Designing a nanobody against a Sphingomonas HlyB C-terminal domain-containing protein

This site mixes glycine-rich strands and nonpolar side chains with charged groups, many of them arginines. A binder must bury the oily surface without leaving charges or backbone groups short of partners. The target is a haemolysin activator HlyB C-terminal domain-containing protein from Sphingomonas, possibly just one domain of it, and the binder is a nanobody. All structures and effects here come from computation, not from experiment.

Target sequence: MAGTANASRLSGSFWLVTRNGGGVTNAPLGGQLGGSQAGVRLAYLLDRKHRVAAMVRVTSPLGSGLREAAIGLEWQPTRLPVRIVAEQRIAIDGGKGGPAIELVGGFGALPIGAGFRLESYAQAGAIHRDRTEGFVDGAAHLSHPVATLGAIPIDLGAGLWGGAQRGAERLDIGPSLTASLPIASQRLRVSLDWRQRIAGAARPGSGVALTLGADF

Starting nanobody: QVQLVETGGGLVQPGGSLRLSCAASGFDFGDYNMGWARQVPGKGLEWVSYIAVIGYIYYQDSVKGRFTISRDNAKSTVYLQMNSLKPEDTAVYYCATQQFQYPPYSSRESWGQGTQVTVSS

In silico complex, binder last:
């Protein structure tokens, strides 16, 4: 009886992104406009039938910028991987929080033939701090396995990364190298990108990005 | 916690059949993409077959026409029916799930422990 229908309600992720140079201080969290950052997100499923979860998130820039927390609700109204998020952002080190609403969707790495895999996401939303400001953000990544180093798969690919908000916009394209490391019961994904800015002027300019992350 | 348990592996003669099963728990199975990957000695992990929530189904070229992926959401189980097995299909087969997560780390993957399939005379 207990345990047969008992699905885990807790999920989360953590990430570390490093980039060369400073970035936009109020960029969408987890997005492609900001500079170096680290974060953790936890979600607790409140209603499995309607796919509603409570969420908390903490993020910190690695350079200049302000740490921020968020608390809110996530709703996935259908089986499609699209969620509506309503949250209150809370400044930790001063600054100004505010209510936000956003739409987030995407898919993980889908095998699409000849060994290639495609993944993508997009998000858009608005936050009210001193005024209401909108944002959009997204990425797509095409990859192919090219090697195995011991038990560690290595993928080579190309990506498209971009975002826009008041005062900052960019679109990047470039090669990507990804390793998936088995750490205990988790898999840590490490990606090394060259991101060539082909549109917009958001800093940092073209350069290297290193991303680490895992879900649980 | 997401848990994936594979069964149905074993030793089979060339031309034989096996049906792999992967029992899933710890999540709402119908909301997740599911797939089978295999580890051939000396090669990397490669997708064999995949079934997405949105209806997309993938088969690696080497198994098309021989393998069939299916899922039973009521039983929280994904299956791989493997027919006309060849020695080249010898590998450890892993069940996996993927779900879109939250930027910048855009997907969550969970993997089972694997089940050995050996095709040999």
């Amino acid at each position: 009886m207990a345990g047969t229908a008992n699905a885990s309600r807790l999920s989360g992720s953590f990430w570390l992104v490093t980039r060369n140079g400073g970035g936009v201080t109020n960029a969408p969290l987890g997005g492609q406009l900001g500079g170096s950052q680290a974060g953790v997100r936890l979600a607790y499923l409140l209603d499995r039938k309607h796919r509603v979860a409570a969420m908390v998130r903490v993020t910190s820039p690695l350079g200049s910028g302000l740490r921020e927390a968020a608390i809110g609700l996530e709703w996935q109204p259908t089986r499609l991987p699209v969620r509506i998020v309503a949250e209150q952002r809370i400044a930790i080190d001063g600054g100004k929080g505010g209510p936000a609403i956003e739409l987030v969707g995407g898919f993980g790495a889908l095998p699409i033939g000849a060994g290639f895999r495609l993944e993508s996401y997009a998000q858009a939303g608005a936050i009210h701090r001193d005024r209401t400001e909108g944002f959009v953000d997204g990425a797509a990544h095409l990859s192919h396995p090219v090697a195995t180093l011991g038990a560690i798969p290595i993928d080579l690919g190309a990506g498209l990364w971009g975002g826009a908000q008041r005062g900052a916009e960019r679109l990047d394209i470039g090669p990507s190298l990804t390793a998936s490391l088995p750490i205990a019961s988790q898999r840590l994904r490490v990606s090394l990108d060259w991101r060539q800015r082909i549109a917009g002027a958001a800093r940092p300019g073209s350069g290297v990005a290193l991303t680490l992350g895992a879900d649980f | 916690q997401v848990q994936l348990v594979e069964t149905g592996g074993g030793l089979v003669q060339p031309g034989g059949s096996l049906r792999l099963s992967c029992a899933a728990s710890g999540f709402d199975f119908g909301d997740y993409n599911m797939g089978w990957a295999r580890q051939v000695p000396g090669k990397g992990l490669e997708w064999v077959s995949y079934i997405a929530v949105i209806g997309y189904i993938y088969y690696q070229d080497s198994v098309k026409g021989r393998f069939t992926i299916s899922r039973d959401n009521a039983k929280s189980t994904v299956y791989l029916q493997m027919n006309s097995l060849k020695p080249e299909d010898t590998a450890v087969y892993y069940c996996a799930t993927q779900q879109f997560q939250y930027p910048p780390y855009s997907s969550r993957e969970s993997w089972g422990q694997g089940t050995q399939v050996t095709v040999s005379s």

Residues are numbered sequentially along each chain, without an antibody numbering scheme. Every change is in the binder and is made to the parent sequence, the best design up to that round.

Round 1. Phe100, in CDR3, packs on the target's Arg83, Val104, Gly105, Gly106 and Tyr121. How is the thermodynamic favourability of binding affected by Phe100Thr? Result: It is predicted to be essentially unaffected, so the parent stays. Threonine rests on the target's Gly106 and Phe107 and hydrogen-bonds to the Gly108 backbone, which may offset the lost ring.

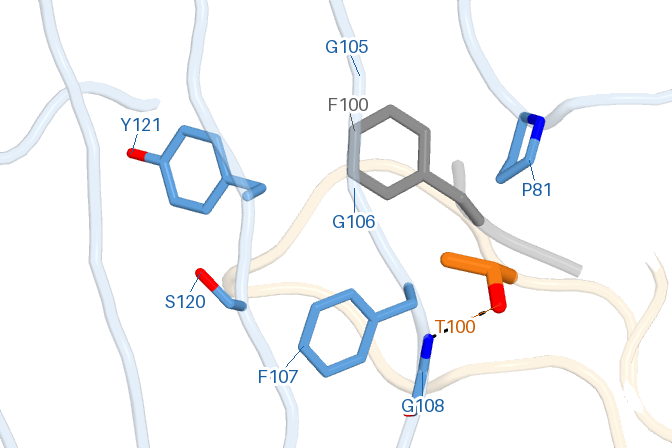
Phe100Thr near the target's Gly106, Phe107 and Gly108, with the old side chain gray, the new one orange and target residues blue. Throughout, dashed lines are the polar contacts of just the one model drawn; some don't hold up in repeat predictions, and the text doesn't count them.

Round 2. Tyr58, in CDR2, lies across the target's Pro111, Ile112 and Gly113. What happens to binding when the binder carries Tyr58Ile? Result: Predicted binding deteriorates, and the change is dropped. Isoleucine reaches only Pro111, and the binder's Tyr56 loses its hydrogen bond to that residue's backbone. A branched side chain probably cannot cover this stretch as a long, flat one does.

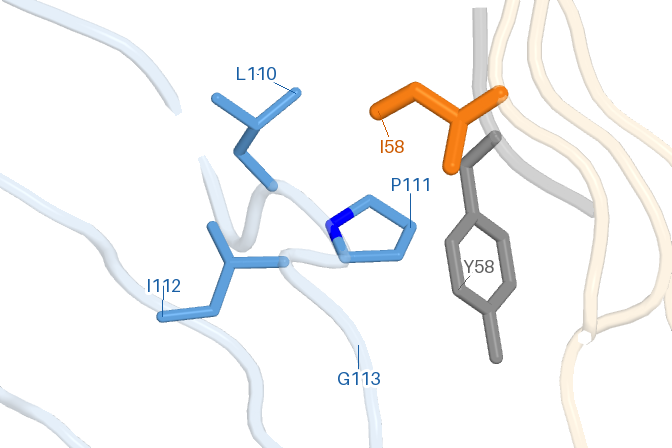
Tyr58Ile beside the target's Pro111, Ile112 and Gly113.

Round 3. In CDR3, Gln101 touches the target's Asp215 and bonds through its backbone to Arg83, while Pro103 packs on Val104, Tyr121 and Gln123. Is Tyr58Leu + Gln101His + Pro103Leu an upgrade? Result: No, a predicted downgrade. The pose shifts, taking His101 toward the target's Phe107 and Tyr121, and Leu103 to Trp15. Leu58 keeps only Pro111, echoing round 2, though any of the changes could contribute.

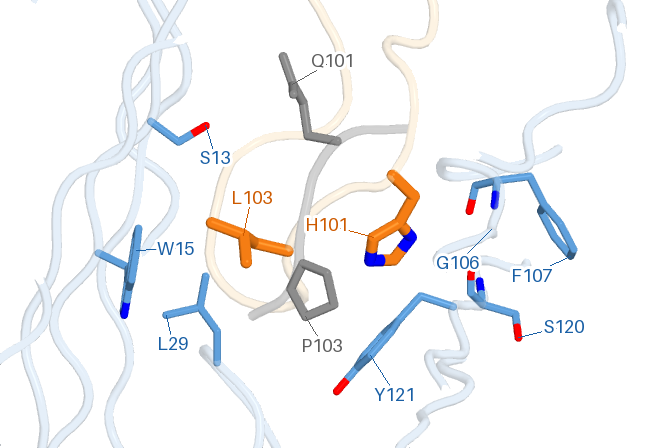
Gln101His + Pro103Leu with the target's Trp15, Phe107 and Tyr121.

Round 4. Asp31, in CDR1, forms salt bridges with the target's Arg51 and Arg79. Tyr105, in CDR3, packs on Arg189 and hydrogen-bonds to the Gly213 backbone. Compared with the parent sequence, does Asp31Gln + Tyr58Ile + Tyr105Ile improve binding? Result: No, predicted binding declines sharply. The model finds no reliable placement for the binder, so new contacts cannot be described. Removing a charge and both rings together may cost too many anchors.

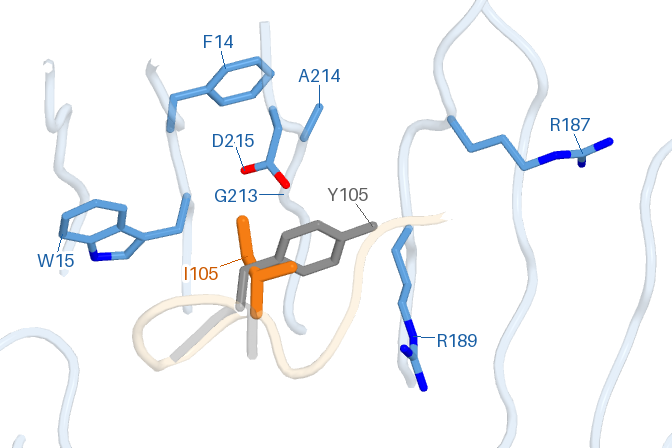
Tyr105Ile with the target's Arg189, Gly213 and Asp215.

Round 5. Phe100 lays its ring over the target's strand from Val104 to Gly106. Would Phe100Tyr help or hurt the interaction? Result: Neither, according to the prediction. In a shifted pose, tyrosine packs on the target's Pro81, Gly106 and Phe107 and hydrogen-bonds to the Gly106 backbone. As with threonine, a polar contact seems to compensate for altered packing.

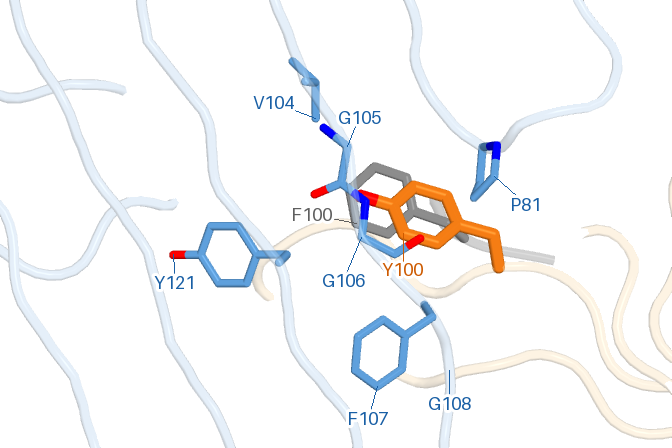
Phe100Tyr near the target's Pro81, Gly106 and Phe107.

Round 6. Tyr58 spans the target's Pro111 to Gly113. How does Tyr58His change affinity? Result: It lowers predicted affinity. Histidine holds Pro111 and Ile112 but loses Gly113, and a new salt bridge from the binder's Glu109 to the target's Arg117 does not make up the difference. A ring alone seems insufficient, and tyrosine's reach probably matters.

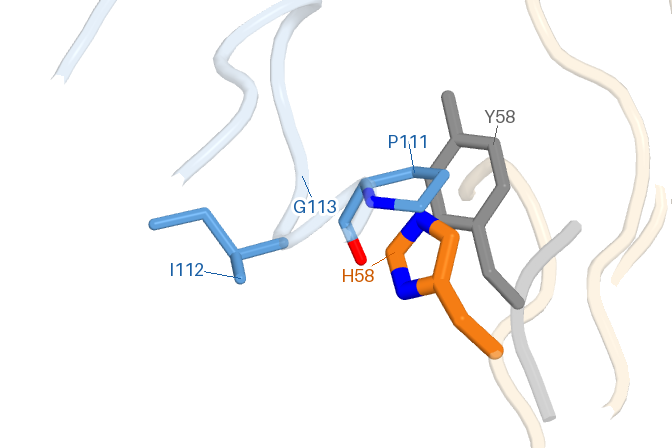
Tyr58His beside the target's Pro111, Ile112 and Gly113.

Round 7. Val53, in CDR2, packs on the target's Arg79. How does Val53Thr affect the favourability of binding? Result: The computed favourability is about the same, and valine stays. The similarly shaped threonine only grazes the target's Arg79, Leu80 and Pro81, suggesting that little depends on this contact.

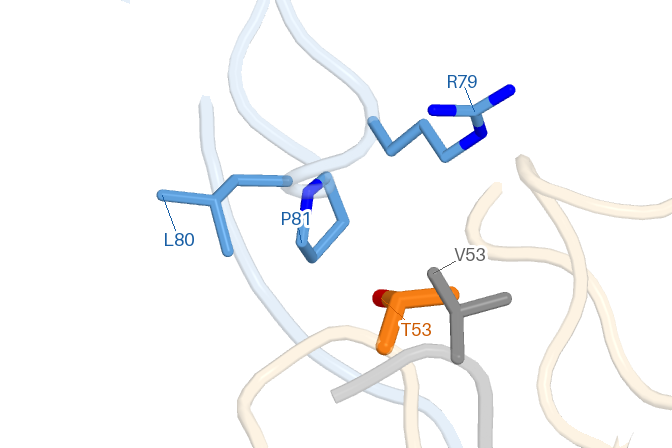
Val53Thr near the target's Arg79, Leu80 and Pro81.

Round 8. Tyr105 contacts the target's Arg189 and Gly213. What happens to binding with Tyr105Trp? Result: It is expected to stay level. The larger ring settles instead on the target's Glu119, His141 and Trp161, apparently trading one patch for another of similar worth.

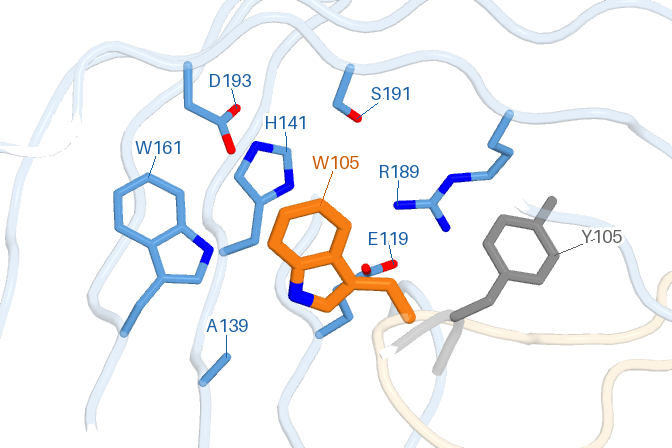
Tyr105Trp with the target's Glu119, His141, Trp161 and Arg189.

Round 9. Tyr56, in CDR2, hydrogen-bonds to the target's Pro111 backbone. In CDR3, Gln98 bonds to the target's Ala109 backbone, and Pro104 packs on Trp15 and Gly30. Is Tyr56Arg + Gln98Ile + Pro104Phe an upgrade? Result: No, it is modelled as a downgrade. The pose moves, and Arg56 finds no lasting partner. Ile98 packs on the target's Gly108, and Phe104 on Trp15, Thr211 and Gly213. The lost hydrogen bonds may outweigh this new packing.

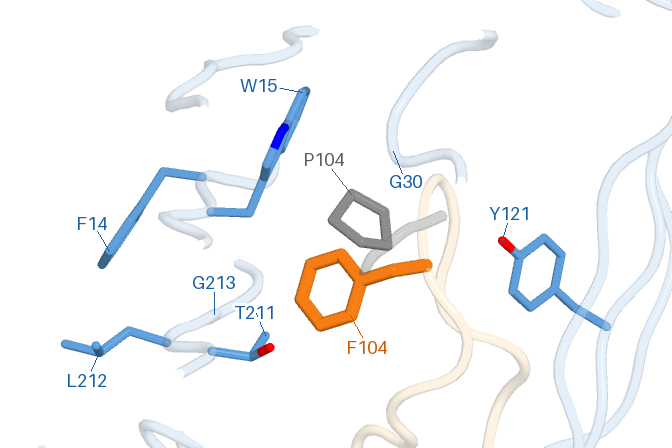
Pro104Phe near the target's Trp15, Thr211 and Gly213.

Round 10. Tyr56 offers its hydroxyl to the target's Pro111 backbone. Does Tyr56Val alone bind better than the parent sequence? Result: No, computed binding declines. Valine makes no stable contact with the target, probably because it is short and has no polar tip.

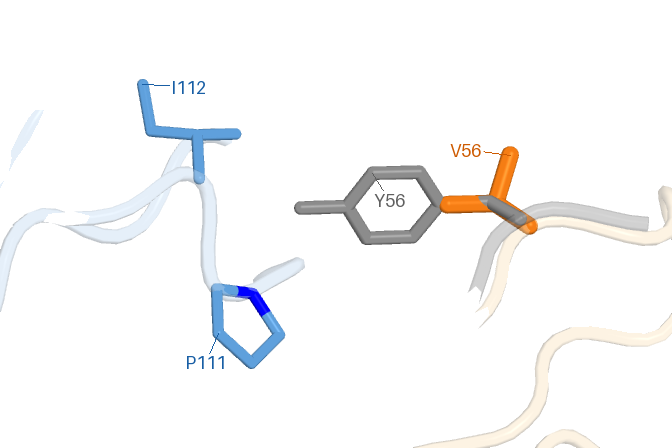
Tyr56Val near the target's Pro111 and Ile112.

Round 11. Ser107, in CDR3, only brushes the target's Gly108, Glu119, Arg189 and Asp215. Would Ser107Tyr help or hurt? Result: It is predicted to help, and the variant becomes the parent sequence. Tyrosine packs on the target's Gly108, Ala109 and Arg189. Its ring likely fills space that serine leaves empty, outweighing the loss of packing by the binder's Phe100 on Arg83 and Arg108 on Asp215.

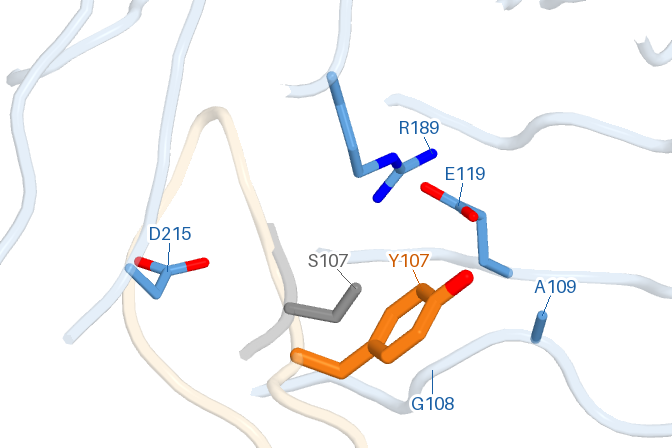
Ser107Tyr with the target's Gly108, Ala109 and Arg189.

Round 12. Ile54, in CDR2, packs on the target's Leu80. In CDR3, Tyr102 packs on the target's Arg41 and Val104 and bonds to Glu102, while Arg108 bonds to the Phe216 backbone. How does Ile54Phe + Tyr102Gly + Arg108Lys change affinity? Result: It raises predicted affinity, and all three changes carry forward. Phe54 meets the target's nonpolar Pro81, Phe107 and Leu110, while Gly102 and Lys108 make little contact. The binder's Tyr105 gains hydrogen bonds to the target's Trp161 and Arg189, and Ser106 gains one to Asp215. Better packing or a resettled CDR3 could be responsible, as no change is tested alone.

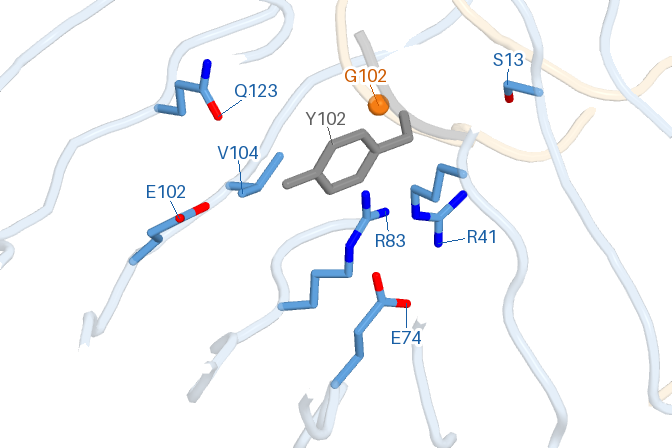
Tyr102Gly near the target's Arg41, Arg83, Glu102 and Val104.

Round 13. Tyr58 still covers the target's Pro111 to Gly113, Phe100 packs on Pro81, Val104 to Phe107 and Tyr121, and Pro104 sits on Trp15. How is the favourability of binding affected by Tyr58Asn + Phe100Tyr + Pro104Val? Result: It goes down steeply in the prediction. Asn58 retains only the target's Ile112, Tyr100 loses Pro81 and Val104, and Val104 of the binder leaves Trp15 for Gly30 and Tyr121. Earlier rounds make position 58 a suspect, but the others may share the cost.

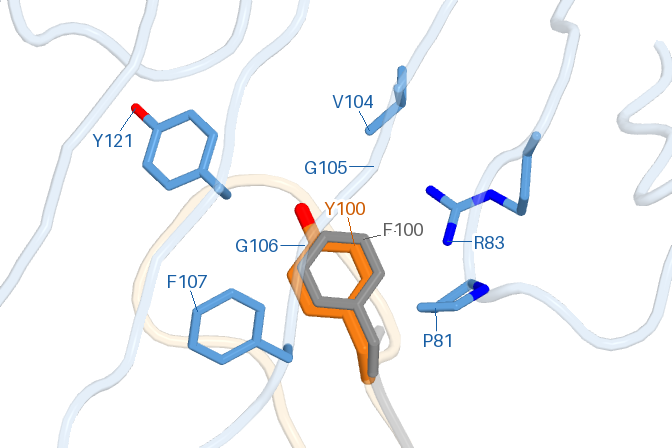
Phe100Tyr near the target's Gly105, Gly106, Phe107 and Tyr121.

Round 14. In CDR1, Asp31 pairs with the target's Arg51, and Asn33 skims Leu110. Tyr107 packs on the target's Gly108, Ala109, Glu119 and Arg189. What happens to binding with Asp31Asn + Asn33Asp + Tyr107Arg? Result: Modelled binding stays level, and the parent is kept. Asn31 loses the salt bridge, and Asp33 remains peripheral. Arg107 pairs with the target's Glu119 but sits close to Arg117 and Arg189, so attraction and repulsion may cancel.

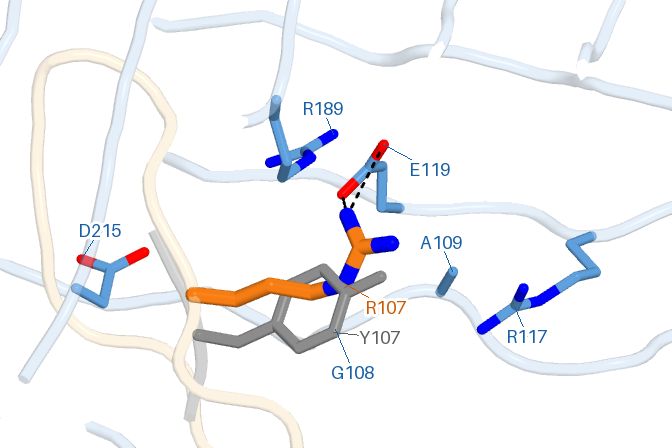
Tyr107Arg among the target's Arg117, Glu119 and Arg189.

Round 15. In CDR1, Asp28 has no steady partner and Gly30 grazes the target's Arg79. Gln98 lightly touches the target's Gly108 and Ala109. Is Asp28Asn + Gly30Tyr + Gln98Leu an upgrade? Result: No, a computed downgrade. Tyr30 packs on and bonds to the target's Arg79, Leu98 packs on Ala109, and Asn28 brushes Arg48 and Arg51. These contacts do not explain the decline, though losing a negative charge near arginines might contribute.

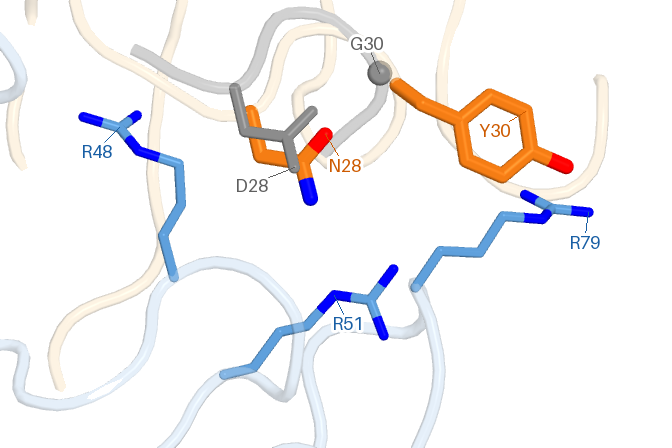
Asp28Asn + Gly30Tyr near the target's Arg48, Arg51 and Arg79.

Round 16. Val53 skims the target's Arg79 and Leu80, Gln101 contacts Arg83 and Asp215, and Pro104 rests on Trp15. Does Val53Thr + Gln101Lys + Pro104Tyr improve on the parent sequence? Result: No, predicted binding is on a par. Thr53 bonds to the target's Arg79 backbone, and Lys101 keeps glutamine's contacts. Tyr104 leaves the target's Trp15 for Gly30 and Gly31, bonding to the Gly30 backbone. The new bonds may merely balance the packing given up.

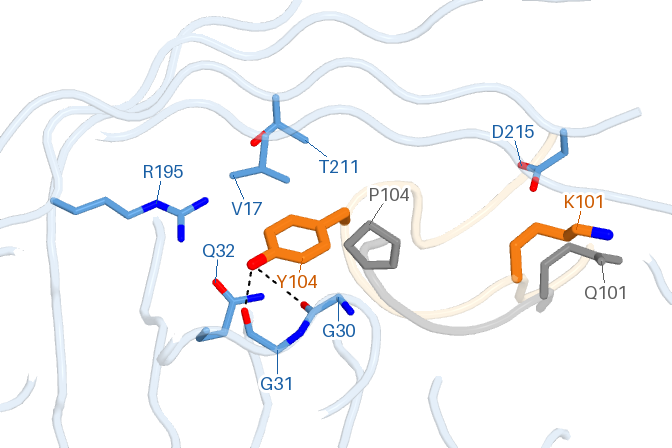
Pro104Tyr + Gln101Lys with the target's Gly30, Gly31 and Asp215.

Round 17. Asn33 lies at the edge of the target's Leu110, Gln99 in CDR3 has no regular contact, and Gln101 touches Arg83 and Asp215. Would Asn33Asp + Gln99Lys + Gln101Leu help or hurt? Result: It is expected to help, and all three changes enter the parent sequence. Asp33 and Lys99 only brush the target's Leu110 and Gln76, respectively, and Leu101 keeps glutamine's contacts. The binder's Trp47 and Glu109 engage the target's Arg117, but they also do so in rounds 14 and 16 without a gain, so the cause is unclear.

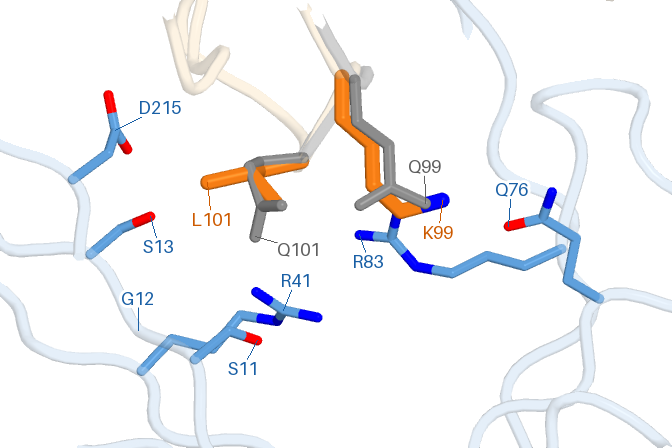
Gln101Leu + Gln99Lys with the target's Gln76, Arg83 and Asp215.

Round 18. Tyr56 packs on the target's Leu110 and bonds to the Pro111 backbone. Pro103 rests on the target's Tyr121, and Pro104 on Trp15 and Gly30. How does Tyr56Phe + Pro103Tyr + Pro104Tyr change affinity? Result: It lowers modelled affinity, and the parent stands. Phe56 keeps the packing but cannot form the hydrogen bond. Tyr103 moves to the target's Leu29 and Arg41, while Tyr104 adds Val17. The missing hydroxyl may be responsible, as may a loop loosened by losing its prolines.

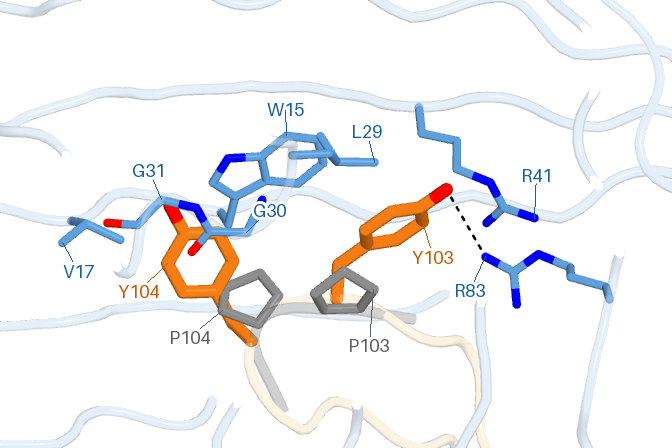
Pro103Tyr + Pro104Tyr with the target's Trp15, Val17, Leu29 and Arg41.

The best design overall comes from round 17 and carries Asn33Asp + Ile54Phe + Gln99Lys + Gln101Leu + Tyr102Gly + Ser107Tyr + Arg108Lys. It is predicted to bind far better than the starting nanobody, with a confidently modelled interface.

Final nanobody: QVQLVETGGGLVQPGGSLRLSCAASGFDFGDYDMGWARQVPGKGLEWVSYIAVFGYIYYQDSVKGRFTISRDNAKSTVYLQMNSLKPEDTAVYYCATQKFLGPPYSYKESWGQGTQVTVSS

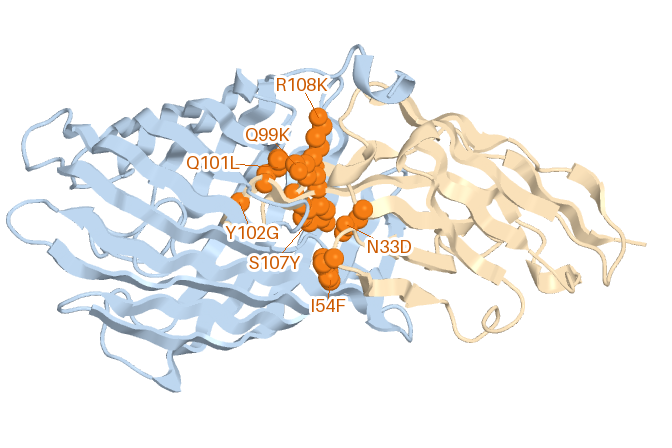
The whole final complex, with the target pale blue, the binder pale orange and side chains that differ from the start as orange spheres.

The predictions favor aromatic coverage of the target's stretch from Val104 to Gly113. Binder positions 56 and 58 prefer tyrosine, apparently for a hydrogen bond to the Pro111 backbone and for reach across to Gly113. Tyrosine at 107, against the target's Gly108, Ala109 and Arg189, is the only gain traced to a single change. Phenylalanine at 54 suits the nonpolar patch of Pro81, Phe107 and Leu110, although its benefit is not isolated. Phe100 lies centrally, yet tolerates threonine or tyrosine in the starting design, just as position 53 tolerates threonine and 105 tryptophan.

Around this core, the best model pairs the binder's Asp28, Asp31 and Glu109 with the target's Arg48, Arg51 and Arg117, respectively. The predictions argue against smaller side chains at 58 and against giving up the tyrosine at 56. They also suggest caution with the prolines at 103 and 104, since no combination replacing either improves on its parent.